A minibinder against a Paenibacillus DUF7662 domain

An arginine on one of the target's helices stood out at the binding site, where it faced two binder glutamates and lay near an exposed leucine. The target was a DUF7662 domain-containing protein from an unclassified Paenibacillus, possibly represented by just one domain, and the binder was a helical minibinder of 72 residues. All structures and binding outcomes here were computed, not measured.

Target sequence: MFKFENISRVLQLTDNNQATLKIEHLNELVKEIDPDGFPNSAYDKSWRTWWSNNKSSPKRQCHAWLSVGWQTDVSKSKQGEYITFIRE

Starting binder: SVEIDPEAEILQKFVLFLVRLIRQGEVTSEEEVRRVASVLASRVSNPRVAERIIRIALEILEEYKREEEEEQ

Here is the predicted structure of the unmutated complex.
Amino acid sequence: MFKFENISRVLQLTDNNQATLKIEHLNELVKEIDPDGFPNSAYDKSWRTWWSNNKSSPKRQCHAWLSVGWQTDVSKSKQGEYITFIRE
Amino acid sequence: SVEIDPEAEILQKFVLFLVRLIRQGEVTSEEEVRRVASVLASRVSNPRVAERIIRIALEILEEYKREEEEEQ
């Protein structure tokens, strides 16, 4: 099972075109699949890159939201606190 | 100002609750998932949203059943 799959499920349930979600709650969902949760790079100075929509690898976390038609917007997000997802 | 979406927070809690029940073996069948999901779905006025809740809950069960089969 994809480590970040539960993020896809929350976004699929969301009716709006923007959703701002607490990172700590997203981490709880991830830990149900992989007990290690998010890596340090999701929280540290590299967090904008970690949460980016870069598709450089098929195993990157962005496939959890891109596969269901969503993107992150780090300009509306806050390091260590919340991530804003957007869709058309 | 950016605000945490209250509806999205409820949906996160629902997904987490359901996933834990499935992993603990307390919910194992489509019928049981429908009962759990229907509690939330019955409180939603939009029938499309209510239907989506049931559908996504069943997809979650299917993913965990597939994962369990792969481990065996």

Each candidate was made from the running best and compared with it. Edits always refer to the binder.

Candidate 1. I60P replaced a helix 3 isoleucine that packed against target R9. Predicted affinity fell far below that of the running best. No reliable bound arrangement emerged, probably because proline lacks the backbone NH that a helix needs.

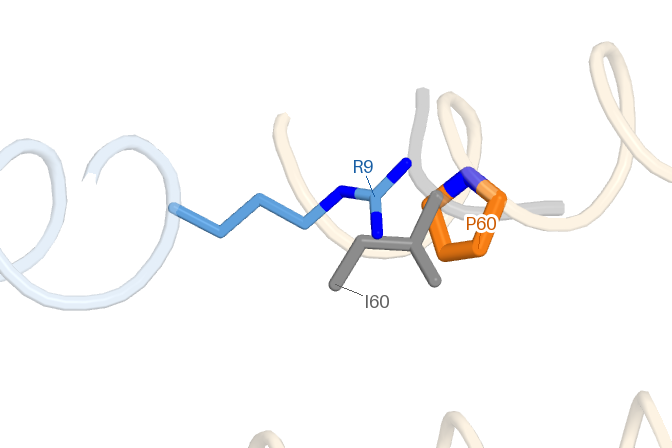
I60P beside target R9, with the old side chain in gray, the new one in orange and target residues in blue. Dashes in these pictures mark polar contacts in a single prediction; the text goes by what most predictions agree on, which may be fewer bonds.

Candidate 2. V15F enlarged a helix 1 valine nestled among target N6, V10 and L29. Against the target, this form was predicted to perform much worse. It could not be placed with confidence, suggesting too little room for an aromatic ring.

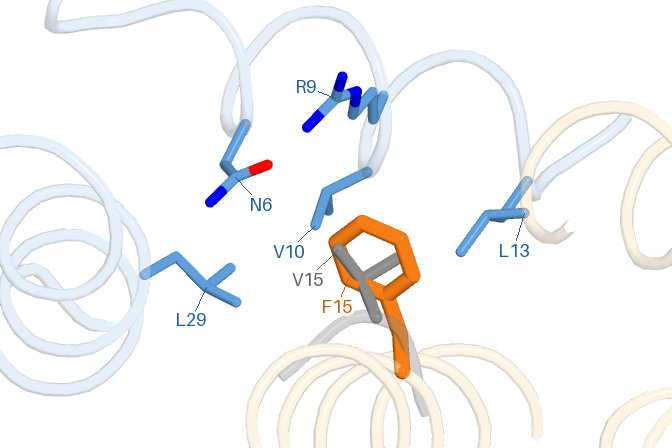
V15F among target N6, R9, V10, L13 and L29.

Candidate 3. A8V altered a helix 1 alanine resting on target L21. The modelled interaction gained strength, and this became the running best. Valine reached target A19 as well as L21, plausibly covering more of the strand's nonpolar surface. Binder D5, N46 and R52 gained hydrogen bonds to the target's L13–N16 stretch, although D5 lost its backbone bond to target T20.

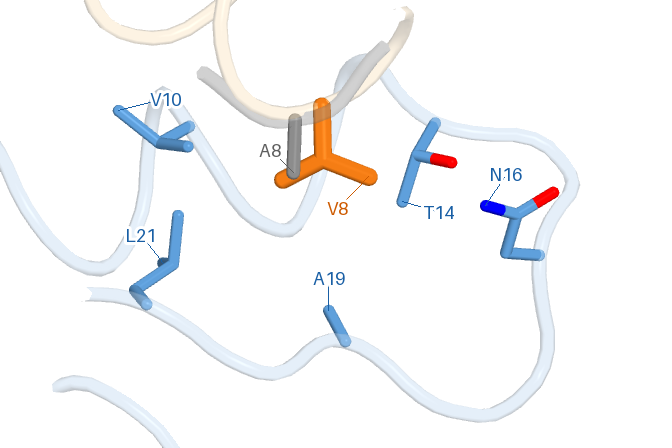
A8V with target V10, T14, N16, A19 and L21.

Candidate 4. R52H replaced a helix 3 arginine that lay against target L13, hydrogen-bonded to its backbone and formed a salt bridge with target D15. The predicted interaction was greatly weakened. No dependable complex was found; histidine, shorter and mostly uncharged, presumably could not fill all those roles.

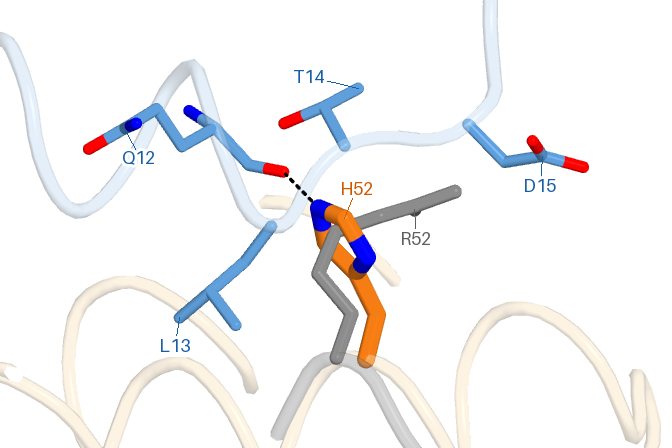
R52H with target Q12, L13, T14 and D15.

Candidate 5. I60D put an acid in place of the isoleucine touching target R9. Computed affinity decreased sharply, and the binder's placement became uncertain. Although aspartate can pair with arginine, it offers little nonpolar surface, favors helices poorly and may have been repelled by binder E59 and E63.

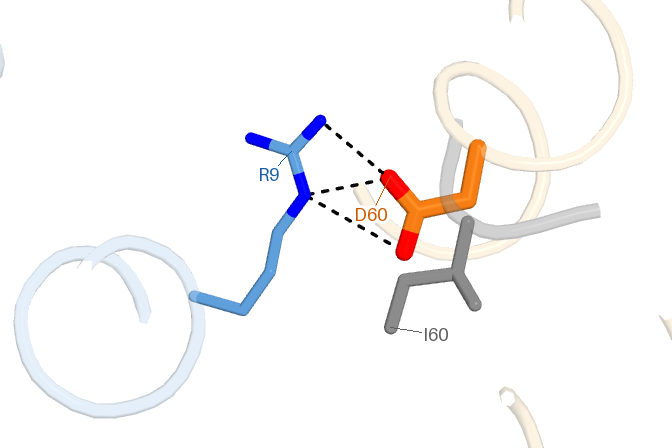
I60D beside target R9.

Candidate 6. L11V+Y64H changed a helix 1 leucine contacting target L13 and T14, and a helix 3 tyrosine contacting target M1. The pair was expected to weaken binding severely. Valine shifted to target V10 and L13, histidine held no steady contact, and the salt bridge from binder E59 to target R9 disappeared. Either smaller side chain could have been responsible.

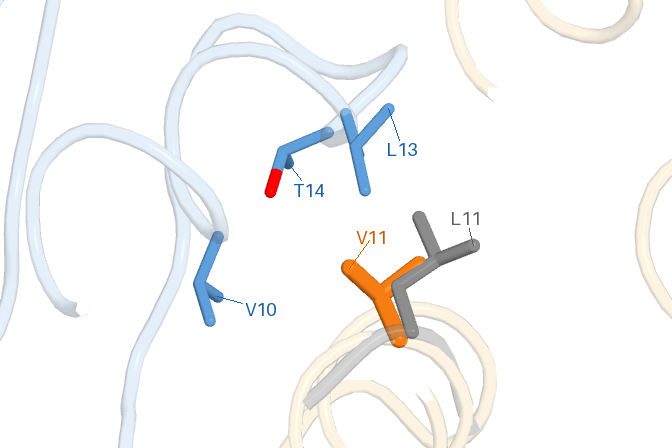
L11V with target V10, L13 and T14.

Candidate 7. L16I rearranged a helix 1 side chain lying against target E28, L29 and E32. Predicted affinity diminished relative to the running best. Isoleucine kept those partners, but binder V19 and R23 no longer packed against target E32. Branching nearer the backbone may have changed how the helices met.

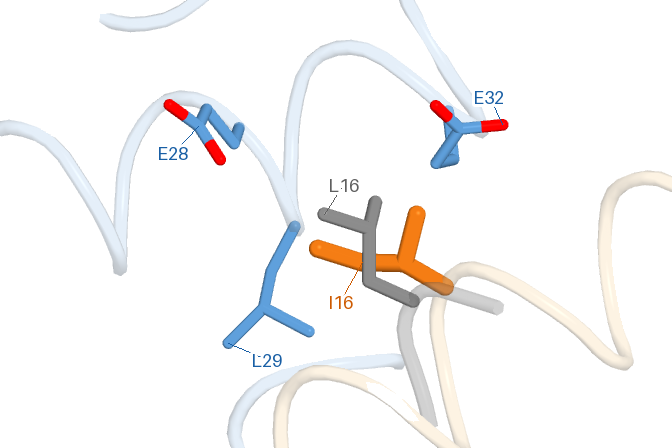
L16I against target E28, L29 and E32.

Candidate 8. E7L replaced a helix 1 glutamate that only grazed target N16. This form performed far worse in the prediction. Leucine settled on target T14, while binder V8, L11 and Q12 lost packing with target A19, T14 and H25, respectively. The new contact seemed to have shifted helix 1 at the expense of existing ones.

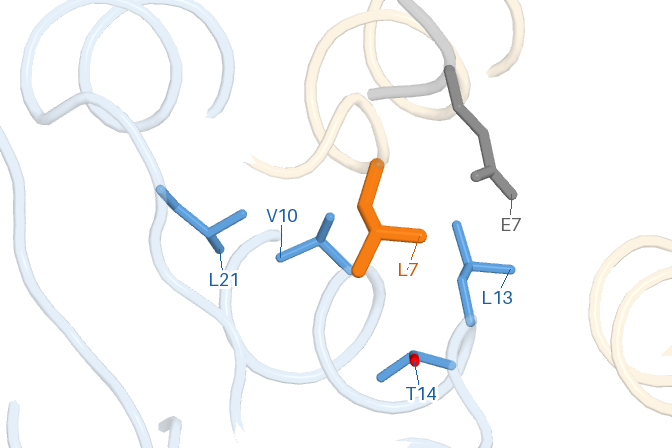
E7L, with the old binder overlaid on the new pose, near target V10, L13, T14 and L21.

Candidate 9. E9Q+L16A neutralized a helix 1 glutamate skimming target H25 and shortened the leucine on target E28, L29 and E32. The computed interaction lost much of its strength. Glutamine remained marginal, and alanine scarcely reached target L29 and E32. Lost leucine packing was a likely cause, though neither edit was tested alone.

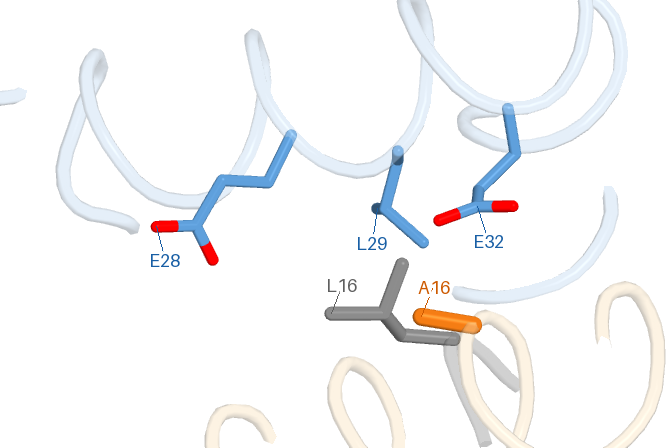
L16A with target E28, L29 and E32.

Candidate 10. Y64I exchanged the tyrosine on target M1 for a branched aliphatic residue. In the model, the interaction was substantially weakened. Isoleucine hardly met target M1, and binder I56 and E59 lost contacts with target R9. Tyrosine's reach and broad ring may have steadied this end of helix 3.

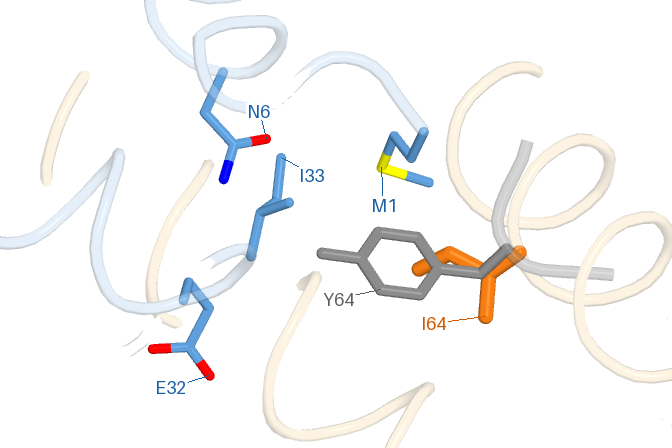
Y64I with target M1, N6, E32 and I33.

Candidate 11. E67I replaced a helix 3 glutamate that touched target M1 and hydrogen-bonded to its backbone. Predicted affinity decreased. Isoleucine kept the packing but could not form that hydrogen bond, a loss that apparently outweighed contacts regained by binder I4 and D5.

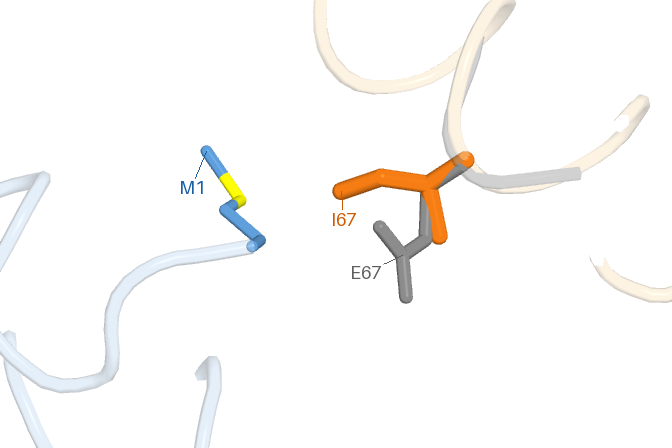
E67I beside target M1.

Candidate 12. E9K+R48A reversed the charge of the glutamate near target H25 and removed a helix 3 arginine with no steady target contact. The pair was expected to weaken binding greatly. No convincing docked structure resulted. Lysine may have been repelled by target K22, but the sparse original contacts did not explain the loss or single out either edit.

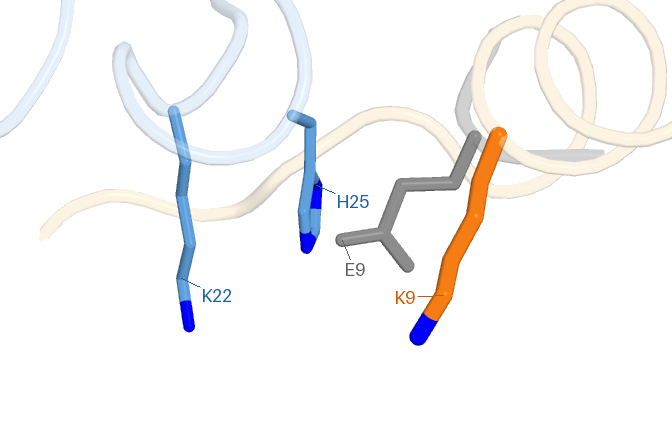
E9K near target K22 and H25.

Candidate 13. I60T introduced a hydroxyl where isoleucine packed against target R9. Predicted affinity improved, and the edit was carried forward. Threonine kept the packing and added a hydrogen bond to target R9, although binder E59 lost its salt bridge there. Unlike proline or aspartate, it retained isoleucine's branching, which probably let it suit both the arginine's nonpolar stem and its polar tip.

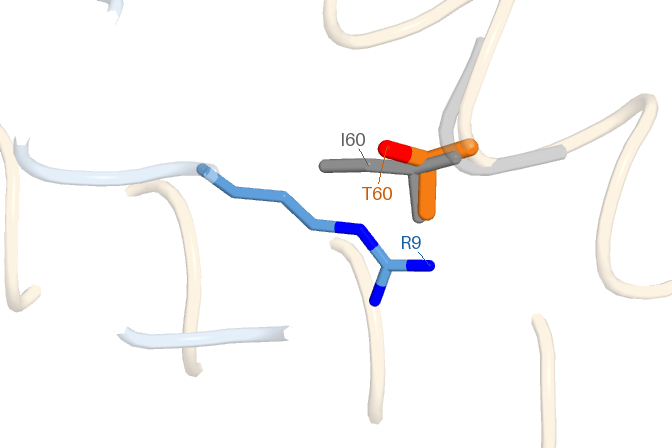
I60T beside target R9.

Candidate 14. Y64N substituted a small amide for the tyrosine on target M1. This form was predicted to perform far worse than the running best. Asparagine made no lasting contact, and binder R23 lost its salt bridge with target E32. As with histidine and isoleucine, the replacement seemed too short to cover target M1.

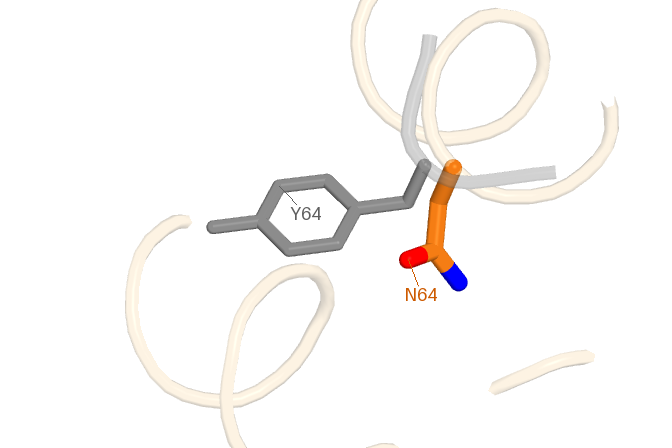
Y64N, with the old binder overlaid on the new pose and no target residue close enough to be drawn.

Candidate 15. Q12A+I56M changed two residues. Binder Q12, in helix 1, touched target V10 and H25 and hydrogen-bonded to the latter; binder I56, in helix 3, touched target R9, Q12 and L13. The modelled interaction gained strength, and both edits were kept. Alanine retained target V10, methionine retained target R9 and L13, and the binder's N-terminal loop gained contacts with target T20, K76 and Y82. A smaller residue and a more flexible one may have let the binder seat better, but their contributions could not be separated.

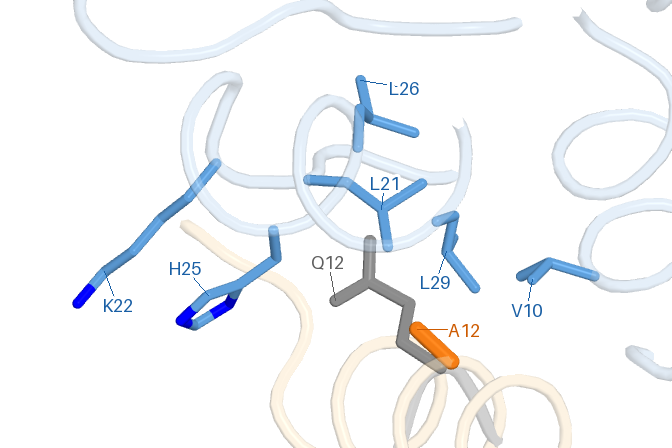
Q12A with target V10, L21, K22, H25, L26 and L29.

Candidate 16. E9T+R23F altered two polar contacts of helix 1. Binder E9 by now packed against target L21 and H25 and hydrogen-bonded to H25 and the K22 backbone, while binder R23 formed a salt bridge and a hydrogen bond with target E32. The predicted interaction was roughly preserved, and the running best stood. Threonine barely reached the target, whereas phenylalanine lay against target M1, which binder Y64 ceased to touch. The new packing may have offset the lost bonds.

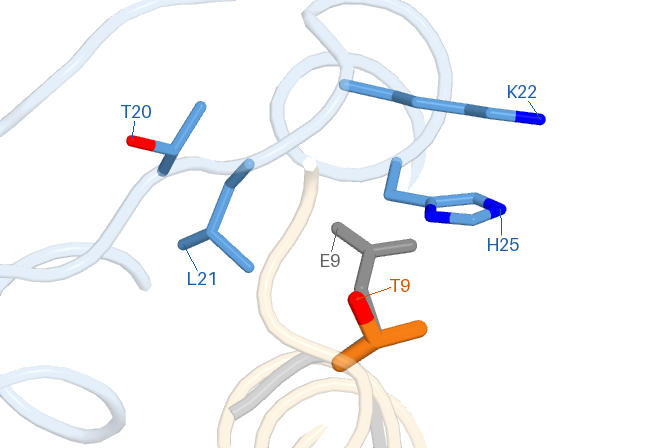
E9T with target T20, L21, K22 and H25.

Candidate 17. V15P replaced the valine now enclosed by target N6, R9, V10 and L29. Computed affinity dropped steeply. No trustworthy binding mode remained, most likely because proline distorted helix 1 in the middle of the interface.

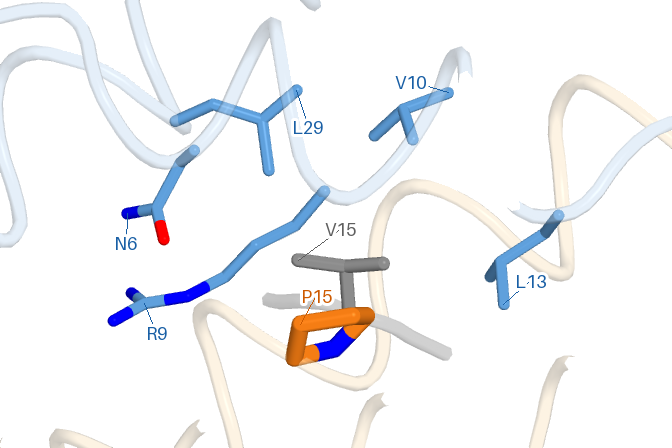
V15P, overlaid on the earlier design's pose, among target N6, R9, V10, L13 and L29.

Candidate 18. E9W+M56V enlarged the glutamate bonded to target K22 and H25 and shortened the methionine on target R9 and L13. The pair was expected to weaken binding severely. The complex could not be modelled with confidence. Crowding by tryptophan, lost reach with valine, or both could have been the cause.

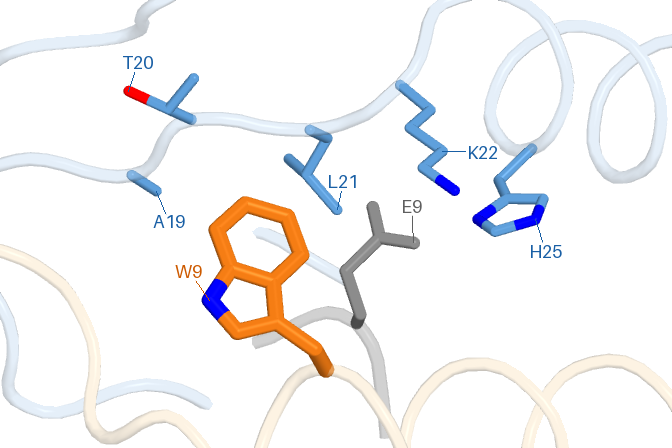
E9W, overlaid on the earlier design's pose, with target A19, T20, L21, K22 and H25.

The best design overall was candidate 15, carrying A8V+Q12A+I56M+I60T. It was predicted to bind far better than the starting binder, and its interface was modelled with confidence.

Final binder: SVEIDPEVEILAKFVLFLVRLIRQGEVTSEEEVRRVASVLASRVSNPRVAERIIRMALETLEEYKREEEEEQ

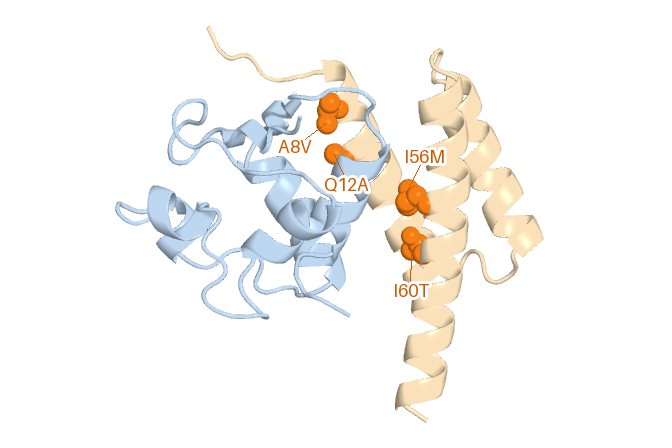
The final complex, with the target in pale blue, the binder in pale orange and side chains that differ from the start as orange spheres.

The predictions favored a closely fitted nonpolar face on binder helix 1: valine at 8 over target A19 and L21, valine at 15 against target V10 and L29, and leucine at 16 along target E28, L29 and E32. Alanine at binder position 12 and methionine at 56 were favored as a pair. On helix 3, the preferred partners were arginine at 52 for target L13 and D15, threonine at 60 for target R9, and tyrosine at 64 with glutamate at 67 for target M1. Binder positions 9 and 23 tolerated a joint change to threonine and phenylalanine.

The predictions argued against proline in either contact helix, a bulky ring at binder position 15, isoleucine at 16, aspartate at 60, shorter side chains at 52 or 64, and hydrophobic replacements for the glutamates at 7 and 67.